# A helical minibinder against a DUF669 domain-containing protein

A phenylalanine at the very end of the target chain was the most distinctive residue of this site, held between side chains from both helices of the binder. The target was a DUF669 domain-containing protein from Thermoactinomycetaceae, and the starting design was an 82-residue minibinder. Nothing was measured experimentally: all structures and binding effects were computed predictions.

Target sequence: MSWAAILKQYQDEYKQAEVSSFDELPDGRYRVRVQAARLKESKNQGIPMLEWEFVVAEGKYEGRHEWKYNLIVPDRIRWLKQDLFNAGLDLEELEKLEQELPQLLDRVLEIEIKTNKSEKTGKAYRNVYIRKVIDYKSFRKPDDSFAERHPGQKQPYDIADDDLPF

Starting binder sequence: NDPFTYYNQQAIQAAKDRLIRNLQELLYVLFNGGSSAEALFQIARYTRLIAAEIARILRLKEEQEEHDEEQEEEQGQGQQEQ

Predicted starting complex, target first:
């Protein structure tokens, strides 16, 4: 029997199968943990920006990453201020941003991903909006124990903080 | 008195706590889950979460070192130049 004969029996299933090249998060609202908030500069022009890195905290897409950027230029300062405010950082002095950014780490935020279309060009633009803080105090130890997660089961290994290589 | 260090160290510890939890879950699935599709899905999920926490801890430690060096340089520069 040839390989062609073997493979022919799966042609209908193969033809119906869909492929995915890249799966962005669909439009919608997500609860995310702030993985990082970084000041950086654009590579070509050295434009200062705030980079947000989010990790989905619950649901079907838990563990997926999403990024957002705020350019720190005069005509976009309002958006930076709004995003910081919505993330619970009501900063009085912008010059203190770098030292205060670590406050954002591990906060749980609600973000909204929306695809908008330009009326002028019809071109679609995907936007990530920070909507509000869900939980300010995400530095807490996880609330559930192994026994609560797996009633009646034994933990295979007891892992302690000093078992970690860092 | 240094807010950067305070929040940074808190974030490192929280990431360690989540890492331990995710490691416990990965080990549980490896020991009890066999090779079912659900077990493989959970293995992939916890591996992804573990990788994220490790990356976060290493990054926060690097940023702390950079912060400490900047503090020392500012003190030294103020003393060198007249």
């Amino acid at each position: 029997m040839s390989w062609a004969a073997i493979l022919k029996q799966y042609q209908d299933e193969y033809k119906q199968a869909e492929v995915s090249s890249f799966d962005e998060l669909p439009d919608g609202r997500y609860r995310v943990r702030v993985q990082a908030a970084r000041l950086k500069e654009s590579k070509n022009q050295g434009i200062p920006m705030l980079e947000w890195e989010f990790v989905v905290a619950e649901g079907k897409y838990e563990g997926r990453h999403e990024w957002k950027y705020n350019l720190i230029v005069p005509d976009r300062i309002r958006w930076l201020k709004q995003d910081l405010f919505n993330a619970g950082l009501d900063l009085e002095e912008l010059e203190k941003l770098e030292q205060e950014l670590p406050q954002l780490l591990d906060r749980v935020l609600e973000i909204e991903i929306k695809t908008n279309k330009s009326e002028k060009t019809g071109k679609a633009y995907r936007n990530v909006y920070i909507r509000k803080v869900i939980d300010y105090k995400s530095f807490r130890k996880p609330d559930d124990s192994f026994a609560e997660r797996h009633p009646g089961q034994k933990q295979p290994y007891d892992i302690a903080d000093d078992d970690l290589p860092f | 008195n240094d807010p950067f260090t305070y929040y940074n160290q808190q974030a490192i510890q929280a990431a360690k706590d989540r890492l331990i939890r995710n490691l416990q879950e990965l080990l549980y699935v490896l020991f009890n889950g066999g090779s079912s599709a659900e077990a493989l899905f959970q293995i992939a999920r916890y591996t992804r979460l573990i990788a994220a926490e490790i990356a976060r801890i290493l990054r926060l430690k690097e940023e702390q070192e950079e912060h400490d060096e900047e503090q020392e340089e500012e003190q030294g520069q103020g003393q060198q130049e007249q």

That phenylalanine, target F166, lay against binder K16, L19, I54, I57 and K61. Binder helix 1 ran from a nonpolar patch at target P102, L105 and F139 to the target's C-terminal stretch around R149 and Y157. Helix 2 passed target E62, Q35 and R38. A script chose the swaps, and each mutant was compared with the parent, meaning the best design up to that point.

## The target's E62 loop and the start of binder helix 1

R48K, in helix 2, scored level with the parent. The arginine had donated a hydrogen bond to the backbone of target E62, whereas the shorter lysine found no lasting partner. Binder R18 also lost its packing against target R33. The hydrogen bond appeared dispensable, and the parent was retained.

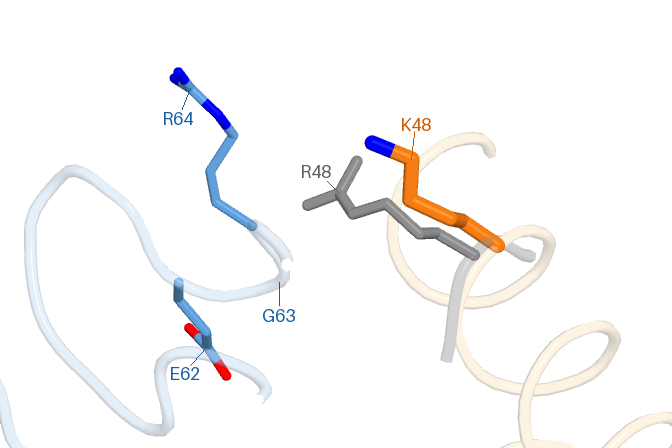
R48K beside target E62, G63 and R64, with the old side chain in gray, the new one in orange and target residues in blue. In every panel, a dashed line is a polar contact in that particular model; the discussion ignores those that don't recur across predictions.

Y7F, early in helix 1, made no appreciable difference to predicted binding and was not kept. Phenylalanine rested against target P102, Q103 and F139 just as tyrosine had, while binder R48 and L49 gained contact with target G63. In this pose the tyrosine hydroxyl seemed to add little.

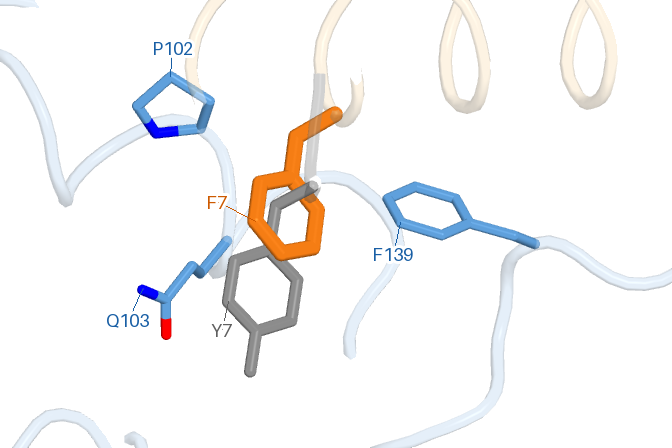
Y7F with target P102, Q103 and F139.

A11L with E63D also scored alongside the parent, which stayed in place. Leucine met the same target residues as alanine, L105 and F139. In helix 2, binder E63 had only grazed target R38, and the aspartate formed a salt bridge with it. Other contacts appeared too, including a salt bridge from binder D17 to target K141, but the additions brought no net predicted benefit.

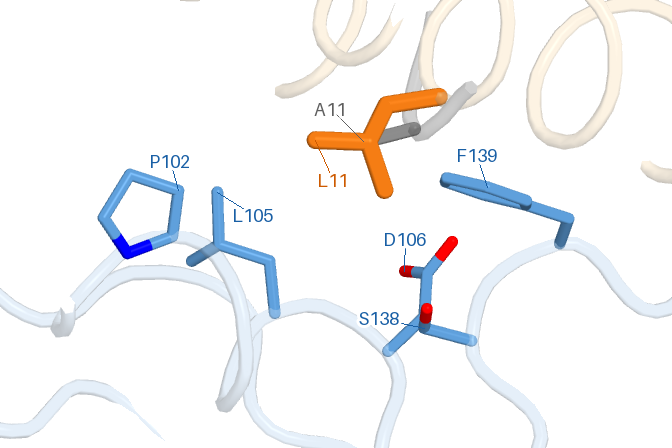
A11L among target P102, L105, D106 and F139.

## Binder helix 1 along the target's C-terminal stretch

E25W with E63K gave a predicted loss and was dropped. Binder E25 had lain against target R149 and H150, forming a salt bridge with the arginine and a hydrogen bond with the histidine. The mutant could not be placed reliably on the target, so its contacts were unknown. Tryptophan removed a complementary charge, and lysine may have put a positive one near target R38, but this pair could not separate the effects.

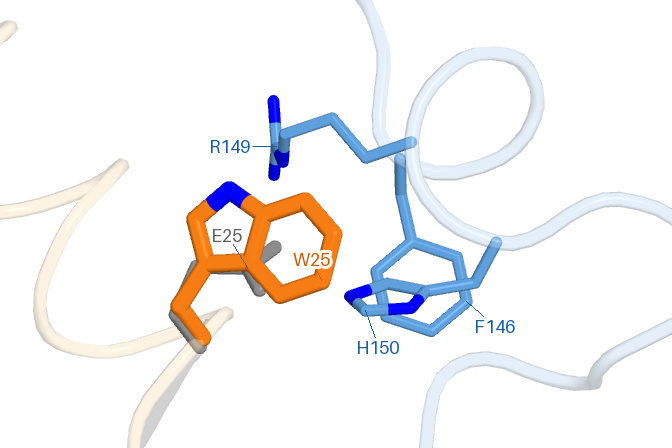
E25W laid onto the parent's pose, near target F146, R149 and H150.

I20F was neither a better nor a poorer predicted binder, so isoleucine stayed. It had nestled among target I159, D161 and L164, while the ring touched I159 and A160. Binder Q24 gained contact with target F146, but binder Q13 lost its hydrogen bond to target D161 and binder K16 parted from target L164. The larger side chain apparently traded one set of contacts for a comparable one.

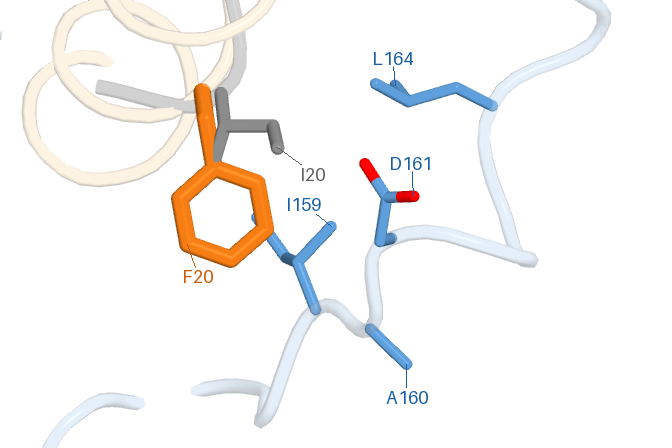
I20F with target I159, A160, D161 and L164.

E25Y scored below the parent and was discarded. Again no dependable bound arrangement emerged, and this time the swap at position 25 was sufficient by itself. Tyrosine, like tryptophan, is bulky and uncharged. Both results suggested that the spot beside target R149 and H150 suited a carboxylate, although lost charge and added bulk could not be told apart.

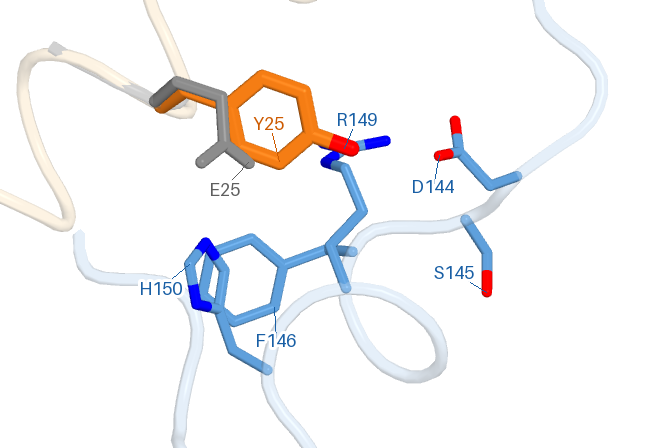
E25Y superimposed on the parent's pose, with target D144, F146, R149 and H150.

Q24S left predicted binding essentially unchanged and was not adopted. Glutamine had hydrogen-bonded to target R149 and leaned on target Q155, whereas serine hydrogen-bonded to Q155. A smaller polar residue evidently served about as well, perhaps because it still had a partner.

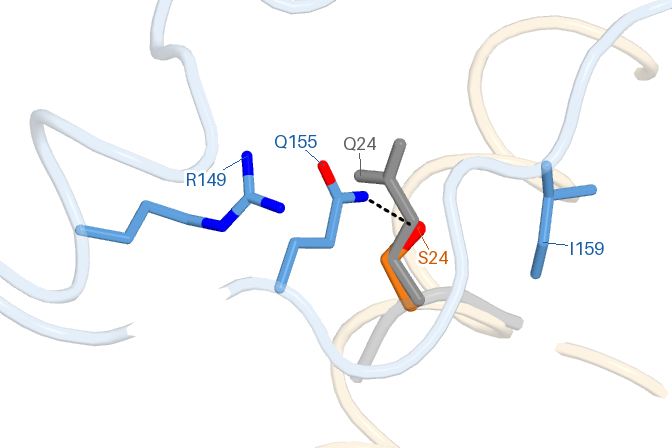
Q24S near target R149, Q155 and I159.

## Binder helix 1 between target L105 and H150

A14K produced a large predicted gain and became the new parent. Alanine had touched target F139, while lysine lay along target L105 and D106. Its long hydrocarbon stem can cover a leucine and its amine suits an acidic neighbourhood, although no salt bridge to D106 was seen at this stage.

The start of helix 1 also settled differently. Binder P3 reached target E98, binder Y6 met target P102, and binder Y7 gained a hydrogen bond to the backbone of target A37. In exchange, Y7 left target Q103 and F139, and binder Q10 also left F139. The benefit may therefore have come from this wider rearrangement as well as from the lysine's own contacts.

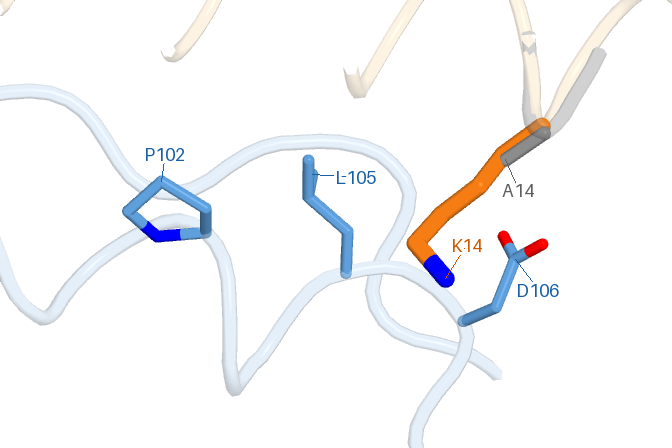
A14K with target P102, L105 and D106, the old binder laid onto the new pose.

Y28F scored about the same as this parent and was set aside. Either ring sat against target F146, H150 and Q153, which suggested that the hydroxyl mattered little. Nearby, binder L27 exchanged contact with target I159 for contact with P156.

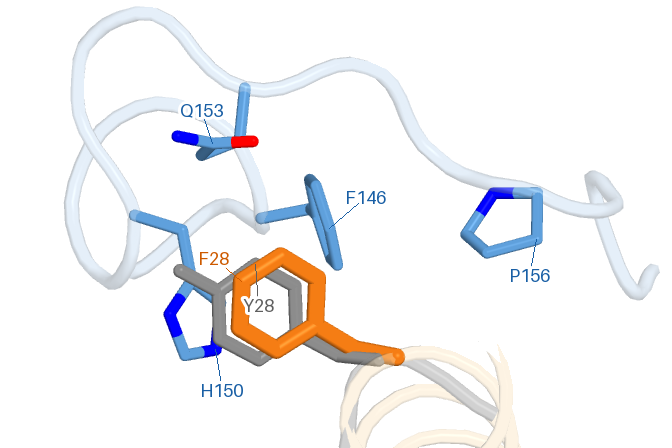
Y28F among target F146, H150, Q153 and P156.

Q10I was a better predicted binder and was carried forward. Glutamine had by now been resting on target P102 alone, whereas isoleucine spanned P102, L105 and F139. Matching this nonpolar patch with a hydrophobic side chain was the likely reason for the gain, which came even though binder R21 drew near the similarly charged target K137.

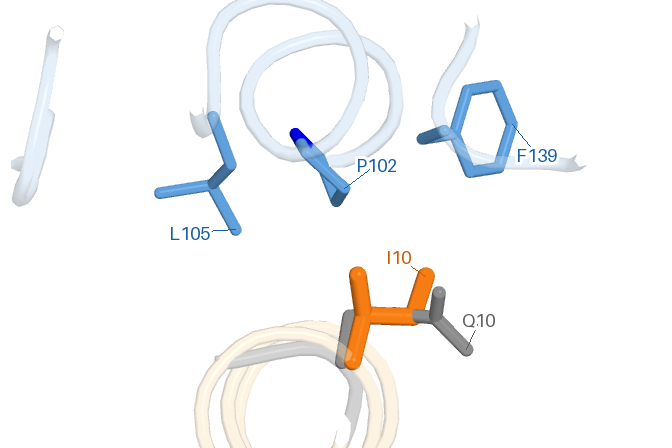
Q10I beside target P102, L105 and F139.

## Binder helix 2 and the target's Q35 strand

Q42Y scored below the parent and was rejected. Neither side chain kept up any contact with the target. Elsewhere, binder R48 lost its hydrogen bond to the backbone of target E62, and binder R21 was no longer close to target K137. Since R48K had shed that hydrogen bond without penalty, the contacts did not explain this result.

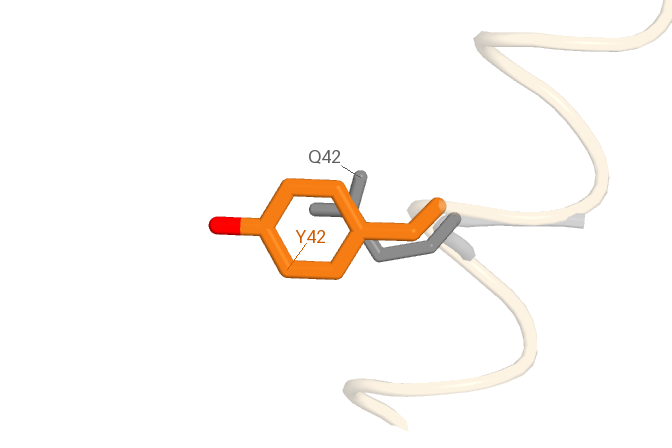
Q42Y, with no target residue near enough to be drawn.

L49F with R56F brought a predicted gain, and both swaps entered the parent. Binder L49 had scarcely reached target E62, and the larger ring rested against it. Binder R56 had lain on target Q35, hydrogen-bonded to its backbone and formed a salt bridge with target E53. F56 kept only the packing against Q35.

Binder K14 now formed a salt bridge with target D106, while binder R48 and R21 showed the same changes as in Q42Y. Flat rings can cover the methylene groups of glutamate and glutamine, and they cost less to remove from water than an arginine does. That may have offset the lost polar bonds, but neither swap was tested alone, so the credit belonged to the pair.

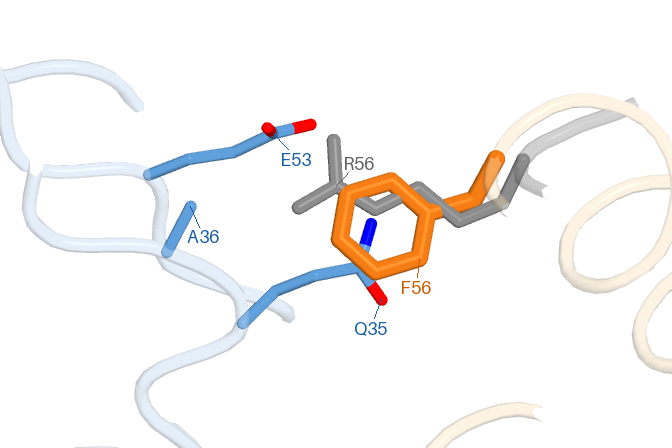
R56F with target Q35, A36 and E53.

## Contact faces and flanks of both binder helices

N22L with Y28F came out even with the parent, and neither was kept. Binder position 22 had no persistent target partner as asparagine or as leucine. F28 preserved the tyrosine's contacts with target F146, H150 and Q153, and binder F49 additionally touched target G63.

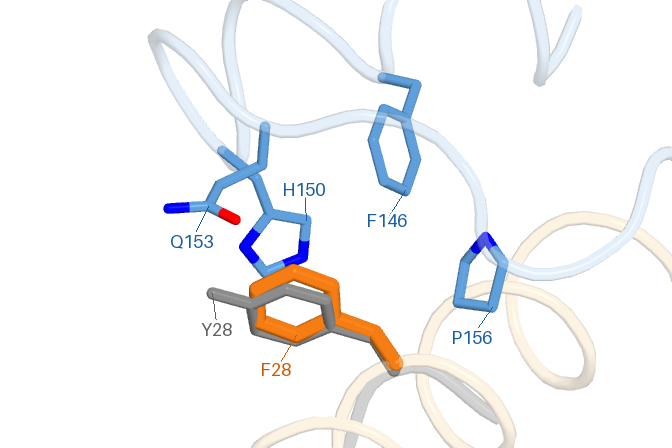
Y28F in the double mutant, with target F146, H150, Q153 and P156.

Y28F alone, now on the parent carrying I10, F49 and F56, again gave neither a predicted gain nor a loss. The ring had the same target neighbours, and no contacts changed elsewhere. Tyrosine remained, though its hydroxyl looked optional in each background tested.

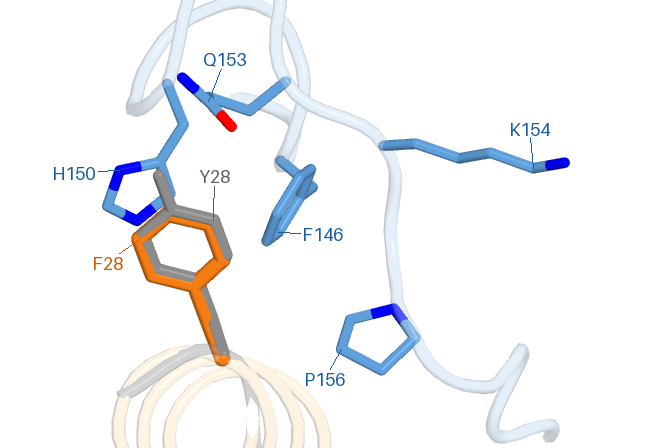
Y28F next to target F146, H150, Q153 and K154.

A11V was a poorer predicted binder and went no further. Alanine had only brushed target L105, and valine made fuller contact with it. However, binder F4 came away from target R38, binder Y6 left target P102, and binder E63 lost the salt bridge it had by then formed with R38.

Size alone was an unconvincing explanation, because the larger leucine had been tolerated in the starting design, alongside E63D. Valine branches close to the backbone and is less favorable in a helix, and the rearranged interface may also have left less room here.

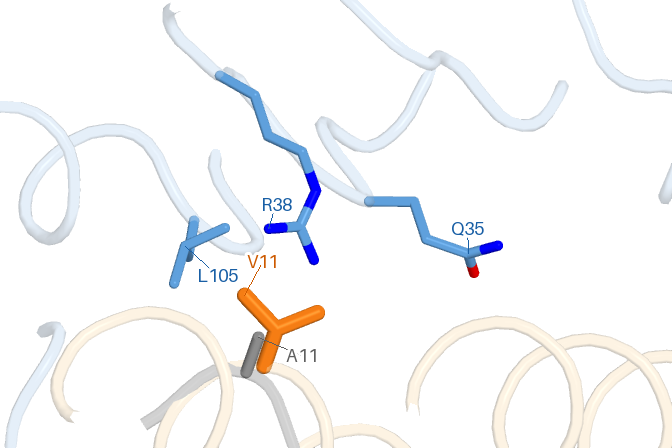
A11V with target Q35, R38 and L105.

N22L by itself scored on a par with the parent and was not retained. As before, neither residue engaged the target. Binder K16 gained a salt bridge to target D161 and binder F49 reached target G63, without a clear effect on predicted binding.

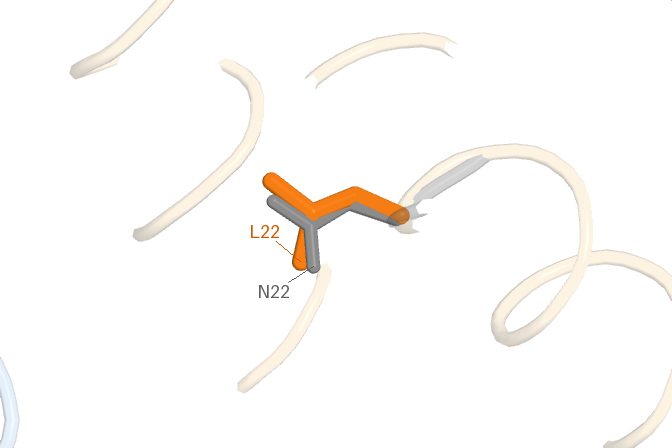
N22L, with no target residue within drawing distance.

Q13M with R21K was a predicted tie, leaving the parent unchanged. Methionine gave up the glutamine's hydrogen bond to target D161, while binder K16 formed a salt bridge with that aspartate, possibly compensating. At position 21, lysine behaved like arginine, pairing with target D144 while lying against the positively charged target R149.

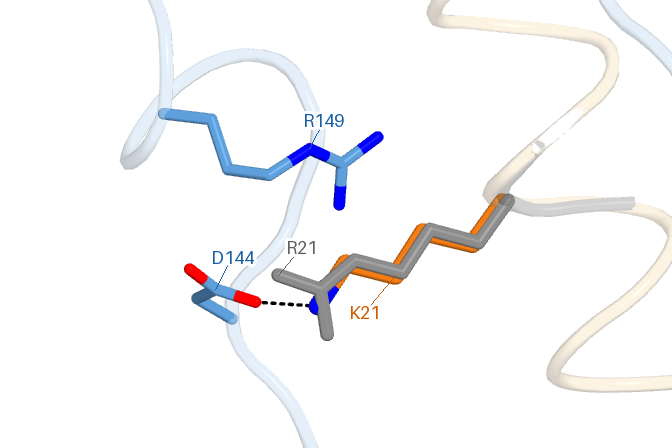
R21K with target D144 and R149.

F56E caused a large predicted loss and was discarded. The phenylalanine had covered target Q35, and with glutamate there the complex could not be modelled with confidence. Both arginine and phenylalanine had supported a bound pose, and each offers a broad, flat group for packing. Glutamate offers less surface, and its charge may have been repelled by target E53, an earlier partner of the arginine.

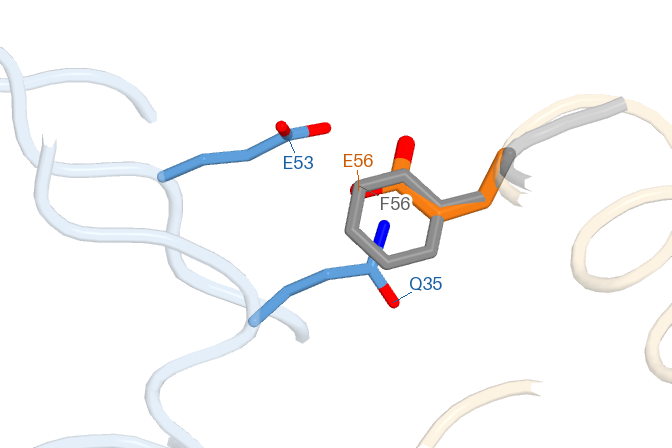
F56E placed on the parent's pose, beside target Q35 and E53.

## The whole interface

The best design carried A14K, Q10I, L49F and R56F. It scored far above the starting design in predicted binding, and its interface was modelled with confidence.

Final binder sequence: NDPFTYYNQIAIQKAKDRLIRNLQELLYVLFNGGSSAEALFQIARYTRFIAAEIAFILRLKEEQEEHDEEQEEEQGQGQQEQ

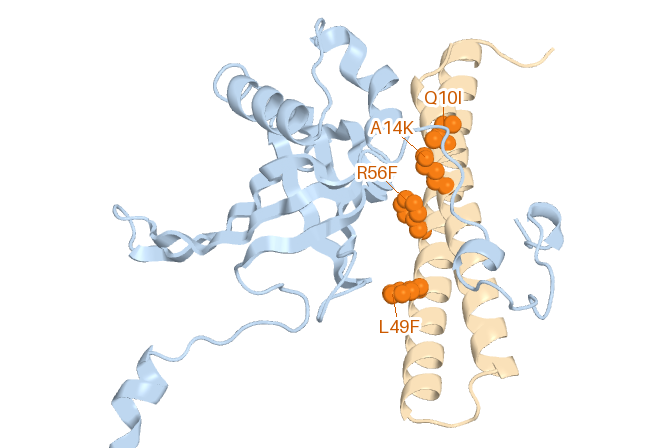
The whole final complex, with the target in pale blue, the binder in pale orange and the side chains that differ from the start as orange spheres.

The predictions favored a binder whose first helix covered the target's P102, L105 and D106 patch, with lysine at position 14, the source of the largest gain, and a hydrophobic isoleucine at position 10. On helix 2 they favored phenylalanines at 49 and 56, taken together, against target E62 and Q35. They also favored keeping glutamate at 25 beside target R149 and H150, and alanine at 11.

Either tyrosine or phenylalanine served at binder position 28, and 20, 22, 24 and 48 tolerated the swaps tried, as did 13 and 21 together. Binder K16, L19, I54, I57 and K61 surrounded target F166 in both the starting and final models, but were never varied, so their importance remained untested.

The predictions disfavored bulky aromatics at binder position 25, valine at 11 and, for no evident reason, tyrosine at 42. Above all, they argued against replacing the ring at position 56 with a negatively charged glutamate.